Q: The target is DUF2203 domain-containing protein, from an Actinomycetes bacterium.
Target sequence: MTDERLFTIAEANAELDELRGRLPRLREARQRLIDTSERITSAVEVDGGGVEGSDWFRAQESLKAELLWLADRGILLRDPETGLIDFPAERDGMRVFLCWQLGEDEVAWYHDEQTGFSGRKPV
Starting nanobody, numbered straight along the chain: QVQLQESGGGLVQAGGSLRLSCAASERTFSLYAMGWFRQAPGREREFLAQIRSSDGSTYYAESVKDRTTISRDNAKNTVYLEMNNLNADDTGIYFCAAQTVPLGGLPNFFLYWGQGTQVTVSS

A model of the two together, with the target as the first chain:
Amino acid sequence: MTDERLFTIAEANAELDELRGRLPRLREARQRLIDTSERITSAVEVDGGGVEGSDWFRAQESLKAELLWLADRGILLRDPETGLIDFPAERDGMRVFLCWQLGEDEVAWYHDEQTGFSGRKPV
Amino acid sequence: QVQLQESGGGLVQAGGSLRLSCAASERTFSLYAMGWFRQAPGREREFLAQIRSSDGSTYYAESVKDRTTISRDNAKNTVYLEMNNLNADDTGIYFCAAQTVPLGGLPNFFLYWGQGTQVTVSS
């Protein structure tokens, strides 16, 4: 298998509007699964599944769809809570990641494989 | 898209050991974790073990942790499962699975699955 898609800054910026819509949906679906799993455990002790089971399935399908969308486009989600995104890229012949987080304007940072988010540098 | 291929299944004597391999089609930086599950006839799929790609951290199901080891060869993008002291209850189809995102609070949600490999324990 060859390496992942490599993004330019322009290509990464072109994805941001879609990401601004999708990442909140992904976060909501993930949270519903967490919340529903806690409630389903309680409901089984009292009266069984019901409406919670159907909500759980819908959230699972939503989360799967958003994760597959990211995977299909070669976009890496590093933290679903904050919406932290890495775009695989190349800088001066070396593999790096263009780094963006939900709430930021444009892609303005990069990091290498070893340093991660905490070591990101301006583009 | 991640493709996973298990190998190493077959017939094993009770008291013996199984040693399974799972080759992934993607490099480690595009995966968050890999894990092993199994499914016995007529039963639900059961989590066994997982290993995080970045630091090699492992987590095991309580029921098998005393006799199970998950390990990884990053150069080969391959994860291994070893389980000792097998008995008839260990018969089933063993599946490799992969996560691409740290989903905190959903440790058993895996997006990609292998076809599975049959392990049969003779008594």
Every structure and every binding outcome here comes from computation; none was measured. The first mutant joins Phe29→Ser + Ser30→Arg in CDR1 with Phe109→Leu in CDR3. How does it fare?

A: It is predicted to bind far more weakly, so the starting nanobody stays the working design. There, the binder's Phe109 packs against Leu33, Leu63, Lys64 and Leu67 of the target, while Phe29 and Ser30 make no steady contact. The mutant's predicted pose is too uncertain to read new contacts from. Leucine lacks phenylalanine's aromatic ring and may fill this greasy patch less well, though the edits came together.

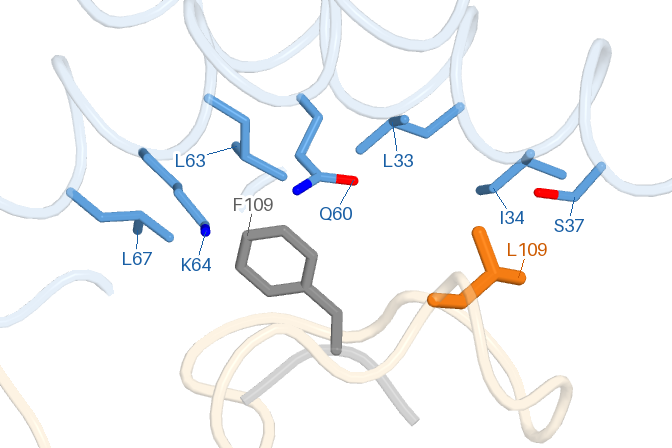
Phe109→Leu, with the old side chain gray, the new one orange and target residues including Leu33, Leu63, Lys64 and Leu67 blue. Here and below, any dashes link polar atoms that lie close in one sampled model; the discussion ignores those that don't recur across predictions.

Q: Next, Phe29→Ser + Ser30→Arg again, now with Gln99→Leu in CDR3. What happens?

A: This mutant is predicted to bind more tightly and becomes the working design, carrying Ser29, Arg30 and Leu99. The contacts don't explain why: neither Ser29 nor Leu99 gains a steady one, and the binder's Arg30 sits near the target's Arg95, a like charge. The CDR1 pair is the same as in the previous mutant, so suspicion there falls on Phe109→Leu, unless Leu99 is compensating for something.

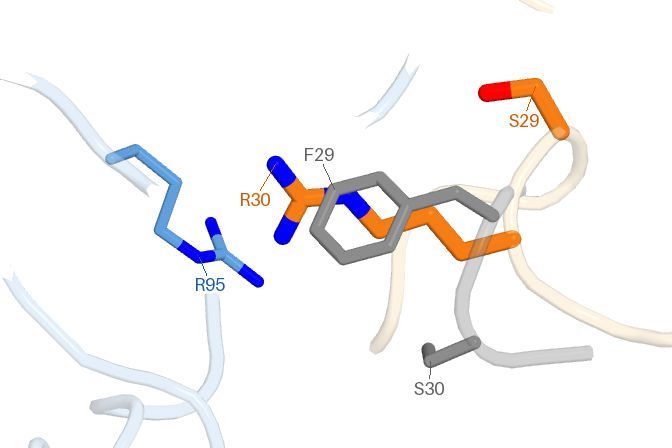
Phe29→Ser + Ser30→Arg near the target's Arg95, with the old binder laid onto the new pose.

Q: Now Arg30→Lys in CDR1 + Leu103→Val + Tyr112→Leu, the last two in CDR3?

A: A large predicted loss; the working design is unchanged. In it, the binder's Leu103 makes a backbone hydrogen bond to the target's Arg30 and packs on Leu67, while Tyr112 packs on Leu68. The mutant yields no dependable pose, so the fate of those contacts is unknown. One possible reason is size: valine is smaller than leucine, and leucine smaller than tyrosine.

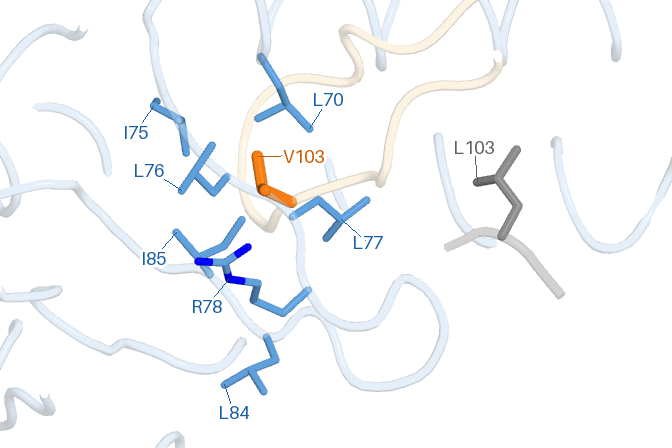
Leu103→Val, laid onto the earlier design's pose, with target residues including Leu76, Leu77 and Arg78.

Q: What about Glu26→Leu in CDR1 + Leu103→Gln + Phe110→Tyr in CDR3?

A: It is a poorer predicted binder, and is set aside. Glu26 had a hydrogen bond to the target's Thr2, which Leu26 lacks. Gln103 hydrogen-bonds to the target's Arg30 but no longer packs on Leu67, perhaps because its polar side chain suits that greasy neighbor less. Position 110 has no steady contact before or after. The pose also shifts: the binder's Arg30 now packs on Glu4 and Pro102 on Arg78 and Pro80, while Arg27 leaves Met1, Gly104 loses its backbone bond to Arg30 and Leu106 leaves Leu33.

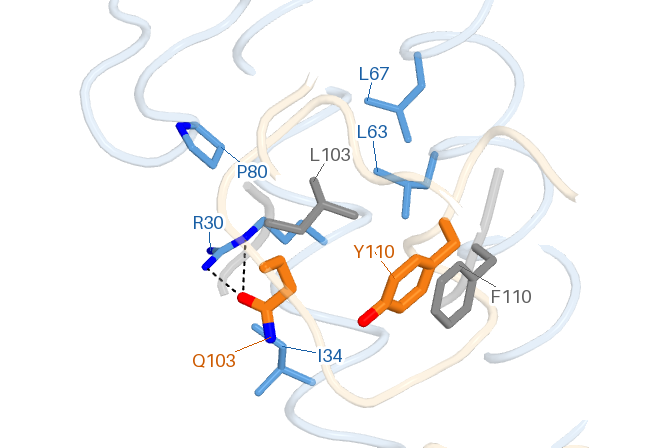
Leu103→Gln + Phe110→Tyr, with the target's Arg30, Ile34, Leu63, Leu67 and Pro80.

Q: Three more CDR3 edits: Val101→Ile + Pro102→His + Leu111→Val?

A: Again a predicted loss, and the working design holds. Val101 packed on the target's Leu67 and Leu77; Ile101 keeps only Leu77. Pro102 lightly touched Leu77, Arg78 and Pro80, whereas His102 just grazes Pro80. Val111 stays on Leu67 and Leu68 but gives up Lys64, plausibly because it is shorter than leucine. Elsewhere, Arg27 leaves Met1 and Phe109 leaves Leu67.

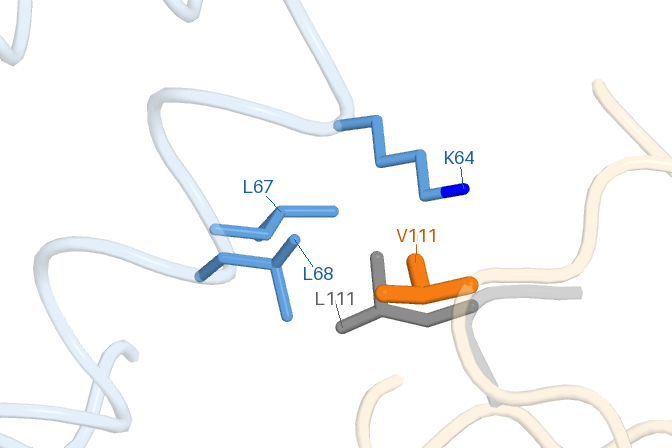
Leu111→Val beside the target's Lys64, Leu67 and Leu68.

Q: And Arg27→Gln in CDR1 + Leu103→Phe + Gly104→Val in CDR3?

A: This one is predicted to bind far more weakly and is dropped. The working design has Arg27 packed on the target's Met1, Leu103 on Leu67, and backbone hydrogen bonds from both Leu103 and Gly104 to the target's Arg30. No trustworthy pose shows what replaces them. Both CDR3 edits add bulk, which may crowd a closely packed stretch.

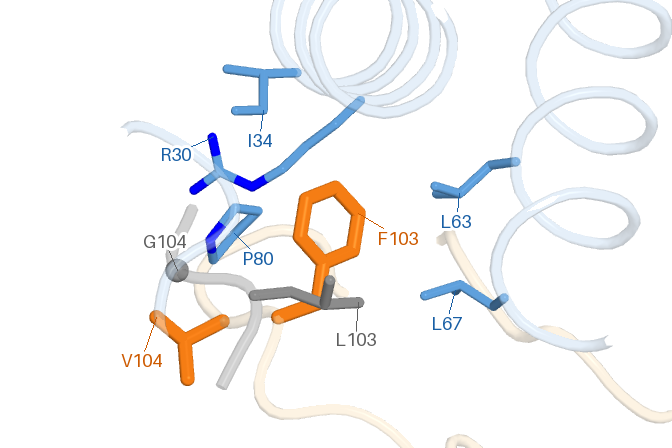
Leu103→Phe + Gly104→Val, with the target's Arg30, Ile34, Leu63, Leu67 and Pro80.

Q: Staying in CDR3, Leu106→Met + Phe110→Tyr + Leu111→Lys?

A: The prediction is a large loss, so nothing carries forward. Leu106 had packed on the target's Leu33 and Ile34, and Leu111 on Lys64, Leu67 and Leu68; Phe110 had no steady contact. The new arrangement can't be read with confidence. Lys111 would bring a positive charge to a spot that holds the target's own Lys64 and two leucines, a likely mismatch.

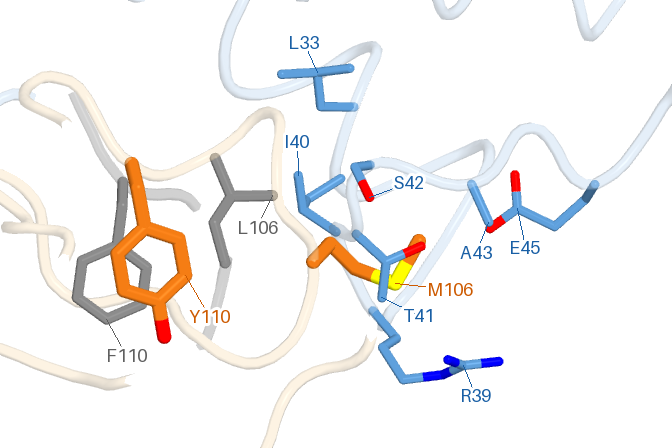
Leu106→Met + Phe110→Tyr, laid onto the earlier design's pose, with target residues including Leu33, Arg39 and Ile40.

Q: Then Arg27→Tyr in CDR1 + Ser53→Ile in CDR2 + Val101→Thr in CDR3?

A: It is a better predicted binder and takes over as the working design, adding Tyr27, Ile53 and Thr101 to Ser29, Arg30 and Leu99. Tyr27 gives up Met1 and lightly touches the target's Thr2, Asp3 and Glu4. Ile53, like Ser53, has no steady contact, and Thr101 still packs on Leu67 and Leu77. As the pose shifts, the binder's Arg30 comes to pack on Glu4, and Pro102 on Arg78. The opposite charges of Arg30 and Glu4 may help, but no single edit can claim the gain.

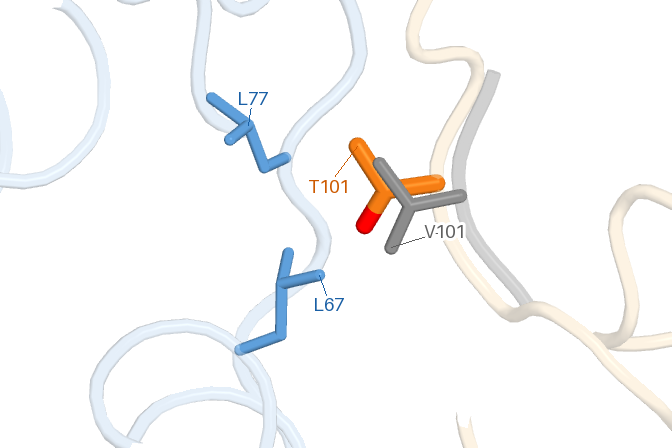
Val101→Thr beside the target's Leu67 and Leu77.

Q: From there, Tyr27→Arg in CDR1 + Gly104→Tyr + Leu111→Phe in CDR3?

A: It is predicted to bind far more weakly, and the contacts don't explain it. Tyr104 keeps the backbone hydrogen bond to the target's Arg30, packs on Leu67, Leu77 and Pro80, and adds a side-chain bond to the backbone of Leu77. Phe111 gains a backbone bond to Lys64 and still packs there and on Leu68, though not on Leu67. Arg27 has no steady contact. The whole pose differs, so extra contacts alone are a poor guide. The working design remains.

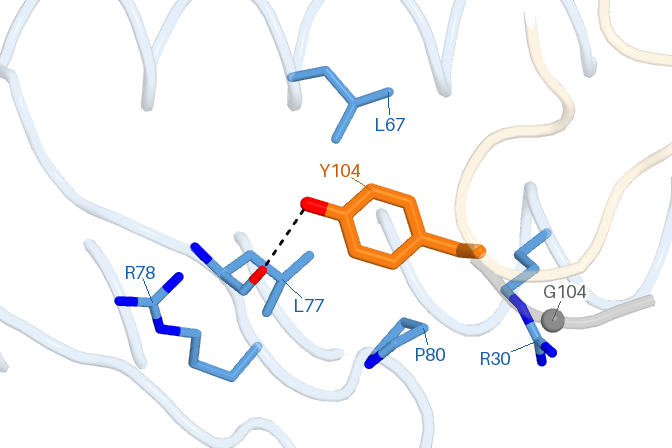
Gly104→Tyr, with the target's Arg30, Leu67, Leu77, Arg78 and Pro80.

Q: How about Thr100→Ser + Phe109→Ser + Tyr112→Ile, all in CDR3?

A: A large predicted loss, leaving the working design in place. There Phe109 packs on the target's Leu33, Gln60, Leu63, Lys64 and Leu67, Tyr112 packs on Leu68, and Thr100 only grazes Leu77. The mutant's pose is unreliable. Serine is small and polar, so it probably cannot replace Phe109 in such a greasy setting.

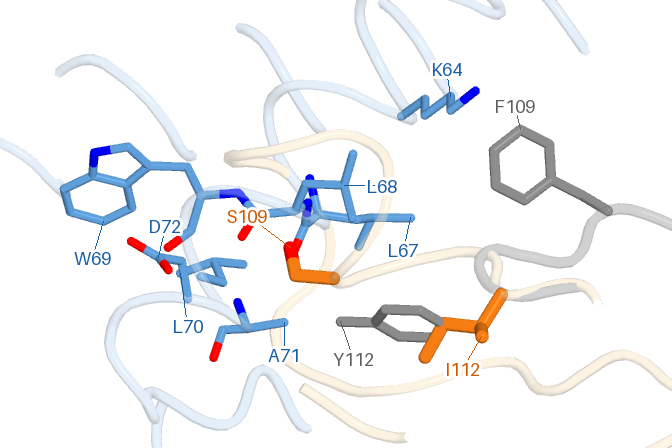
Phe109→Ser + Tyr112→Ile, laid onto the earlier design's pose, with target residues including Lys64, Leu67 and Leu68.

Q: Next, Glu26→Ser in CDR1 + Leu103→Gln + Phe109→Ile in CDR3?

A: This mutant is predicted to bind more weakly and isn't kept. Ser26 removes a like charge near the target's Asp3 but makes no steady contact. Gln103 forms a side-chain hydrogen bond to the backbone of Leu77, yet the backbone bond to Arg30 and the packing on Leu63 and Leu67 disappear. Ile109 keeps Gln60, Leu63 and Lys64 and loses Leu33 and Leu67, perhaps for want of an aromatic ring. The pose is a different one overall.

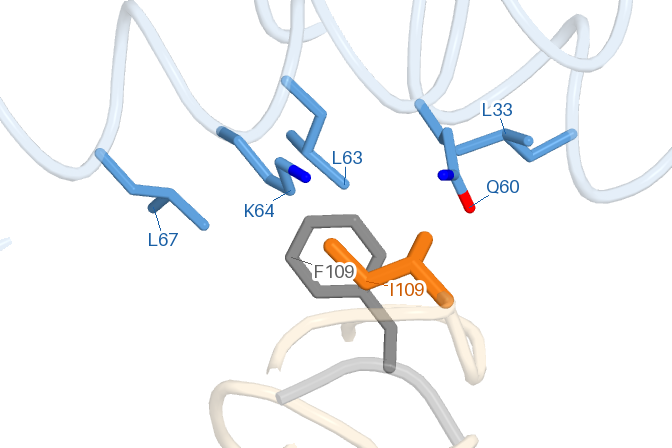
Phe109→Ile, with the target's Leu33, Gln60, Leu63, Lys64 and Leu67.

Q: And Tyr27→Arg + Arg30→Tyr in CDR1 with Leu99→Asp in CDR3?

A: Predicted binding falls sharply, so the working design stands. Arg27 forms a salt bridge with the target's Glu113 but also packs against like-charged Arg95. Tyr30 trades a salt bridge with Glu4 for a hydrogen bond to it, and packs on Glu4, Leu76, Pro88 and Phe97. Ser29 gains a backbone bond to Arg78, plus a hydrogen bond to Glu113 and packing there. Asp99 touches nothing steadily. Meanwhile Leu106 leaves the target's Arg30, Leu111 leaves Lys64 and Tyr112 leaves Leu68; these CDR3 losses may outweigh the CDR1 gains.

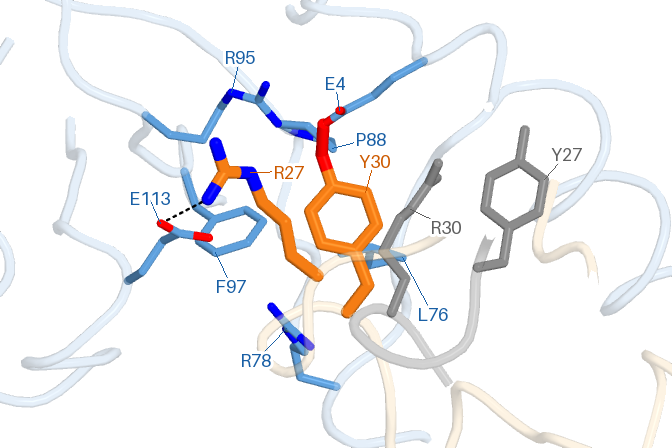
Arg30→Tyr + Tyr27→Arg, with target residues including Glu4, Leu76, Arg95 and Glu113.

Q: What of Arg30→Tyr in CDR1 + Leu106→Val + Asn108→Glu in CDR3?

A: Another mutant predicted to bind far more weakly. Tyr30 packs on the target's Leu76 but loses the salt bridge with Glu4. Val106 loses all its packing on Arg30, Leu33 and Ile34, possibly because it is shorter than leucine. Glu108 packs on Leu33, Trp56 and Gln60, where Asn108 had no steady contact. In the shifted pose, Leu103 and Gly104 lose their backbone bonds to Arg30, Leu103 packs on Arg30 and Pro80, and Phe109 swaps Gln60 for Arg30. The working design is unchanged.

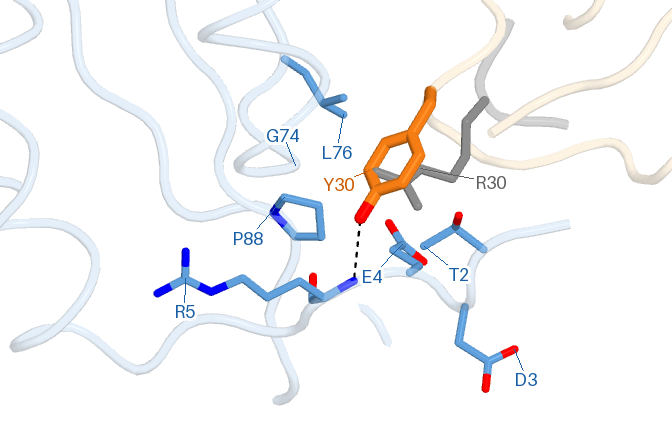
Arg30→Tyr, with target residues including Glu4 and Leu76.

Q: Now Glu26→Asp in CDR1 + Pro102→Gln + Tyr112→Leu in CDR3?

A: It is a poorer predicted binder, so the working design carries on. Asp26 lightly touches the target's Thr2 and Glu4. Gln102 swaps Pro102's packing on Arg78 for slight contact with Pro80, and Leu112 only grazes Leu68, as might be expected without tyrosine's ring. Thr101 gains a side-chain bond to the backbone of Leu77 but leaves Leu67. The binder's Arg30 also leaves Glu4, and Leu106 leaves the target's Arg30.

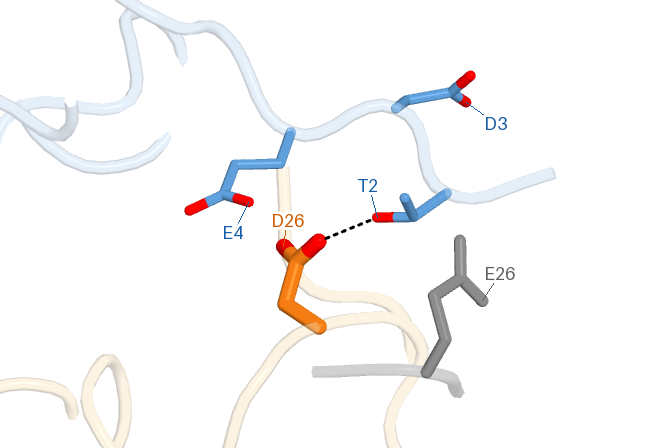
Glu26→Asp near the target's Thr2, Asp3 and Glu4.

Q: Keeping Tyr112→Leu, but with Pro102→Arg + Gly104→Ser, also in CDR3?

A: A predicted loss here too, and no edit is adopted. Arg102 gives up packing on the target's Arg78, a like charge that may repel it, and just brushes Pro80. Ser104 keeps the backbone bond to Arg30. Leu112 again has only slight contact with Leu68. Thr101 and Leu103 both leave Leu67, and Leu103 loses its backbone bond to Arg30.

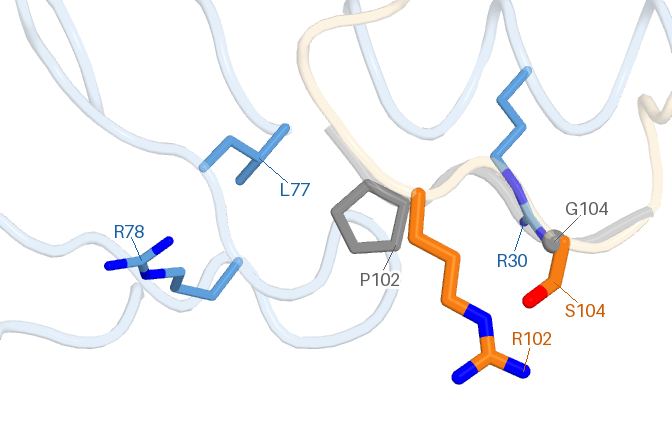
Pro102→Arg + Gly104→Ser, with the target's Arg30, Leu77 and Arg78.

Q: Glu26→Leu in CDR1 + Leu106→Asp + Phe109→Asn in CDR3?

A: The predicted loss is large, and the working design stays. It has Leu106 on the target's Arg30, Leu33 and Ile34, Phe109 on Leu33, Gln60, Leu63, Lys64 and Leu67, and Glu26 near like-charged Asp3. The mutant gives no pose worth interpreting. Putting a charged and a polar side chain where two greasy ones met leucines is a plausible cause.

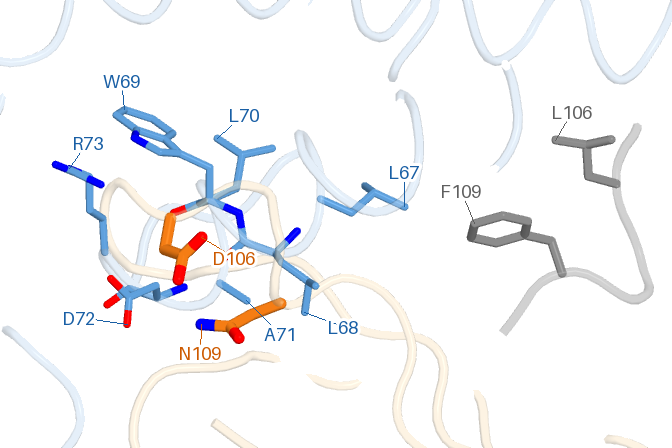
Phe109→Asn + Leu106→Asp, laid onto the earlier design's pose, with target residues including Leu67, Leu68 and Trp69.

Q: And Tyr27→Gln in CDR1 + Leu103→Ile + Leu111→Tyr in CDR3?

A: It is predicted to bind far more weakly and is not carried forward. Tyr27 had only light contact with the target's Thr2, Asp3 and Glu4. Leu103 had its backbone bond to Arg30 and packing on Leu63 and Leu67, and Leu111 packed on Lys64, Leu67 and Leu68. With no reliable pose, the contacts can't say which edit hurts. The bulk of Tyr111 is one candidate.

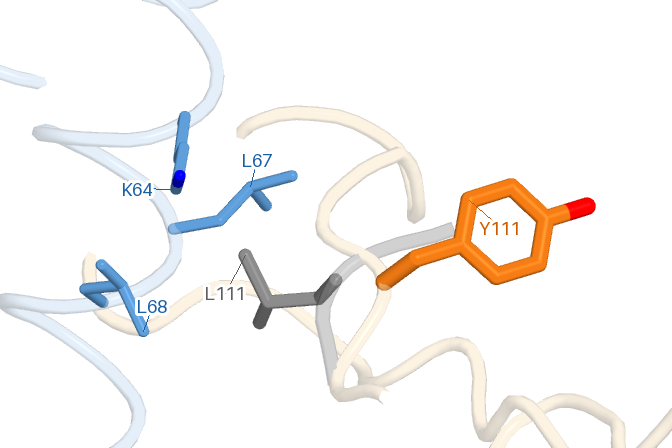
Leu111→Tyr, laid onto the earlier design's pose, with the target's Lys64, Leu67 and Leu68.

Q: Which design is the overall best?

A: The working design that gained Tyr27, Ile53 and Thr101 on top of Ser29, Arg30 and Leu99. It is predicted to bind far more tightly than the starting nanobody, with moderate confidence in its modelled interface.
Final design: QVQLQESGGGLVQAGGSLRLSCAASEYTSRLYAMGWFRQAPGREREFLAQIRISDGSTYYAESVKDRTTISRDNAKNTVYLEMNNLNADDTGIYFCAALTTPLGGLPNFFLYWGQGTQVTVSS

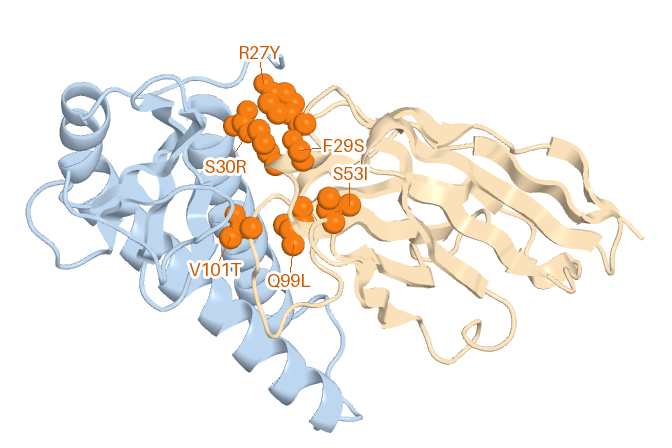
The whole final complex, target pale blue and binder pale orange, with side chains that differ from the start as orange spheres.

Q: So what does this target want from a binder?

A: The predictions favor a greasy CDR3 set against the target's leucine-rich helices. Phe109 looks central: leucine, isoleucine, serine and asparagine there all appear in weaker mutants, so a large aromatic side chain seems the safest choice. Leucine is favored at 103, 106 and 111, where even other greasy residues come with losses, and tyrosine at 112, to pack on the target's Leu68. Gly104 is best left small, since its backbone bond to Arg30 survives some replacements but predicted binding does not. Pro102 seems preferable to histidine, glutamine or arginine beside Arg78, and position 101 accepts threonine.

In CDR1, the predictions favor arginine at 30, facing the target's Glu4, and tyrosine at 27. Glu26 is worth keeping, although its closeness to Asp3 gives no clear reason why. What to avoid is polar or charged side chains against the leucines, and trusting a longer contact list by itself. Because edits were always made in groups, each of these preferences is a lean, not a proven single-residue effect.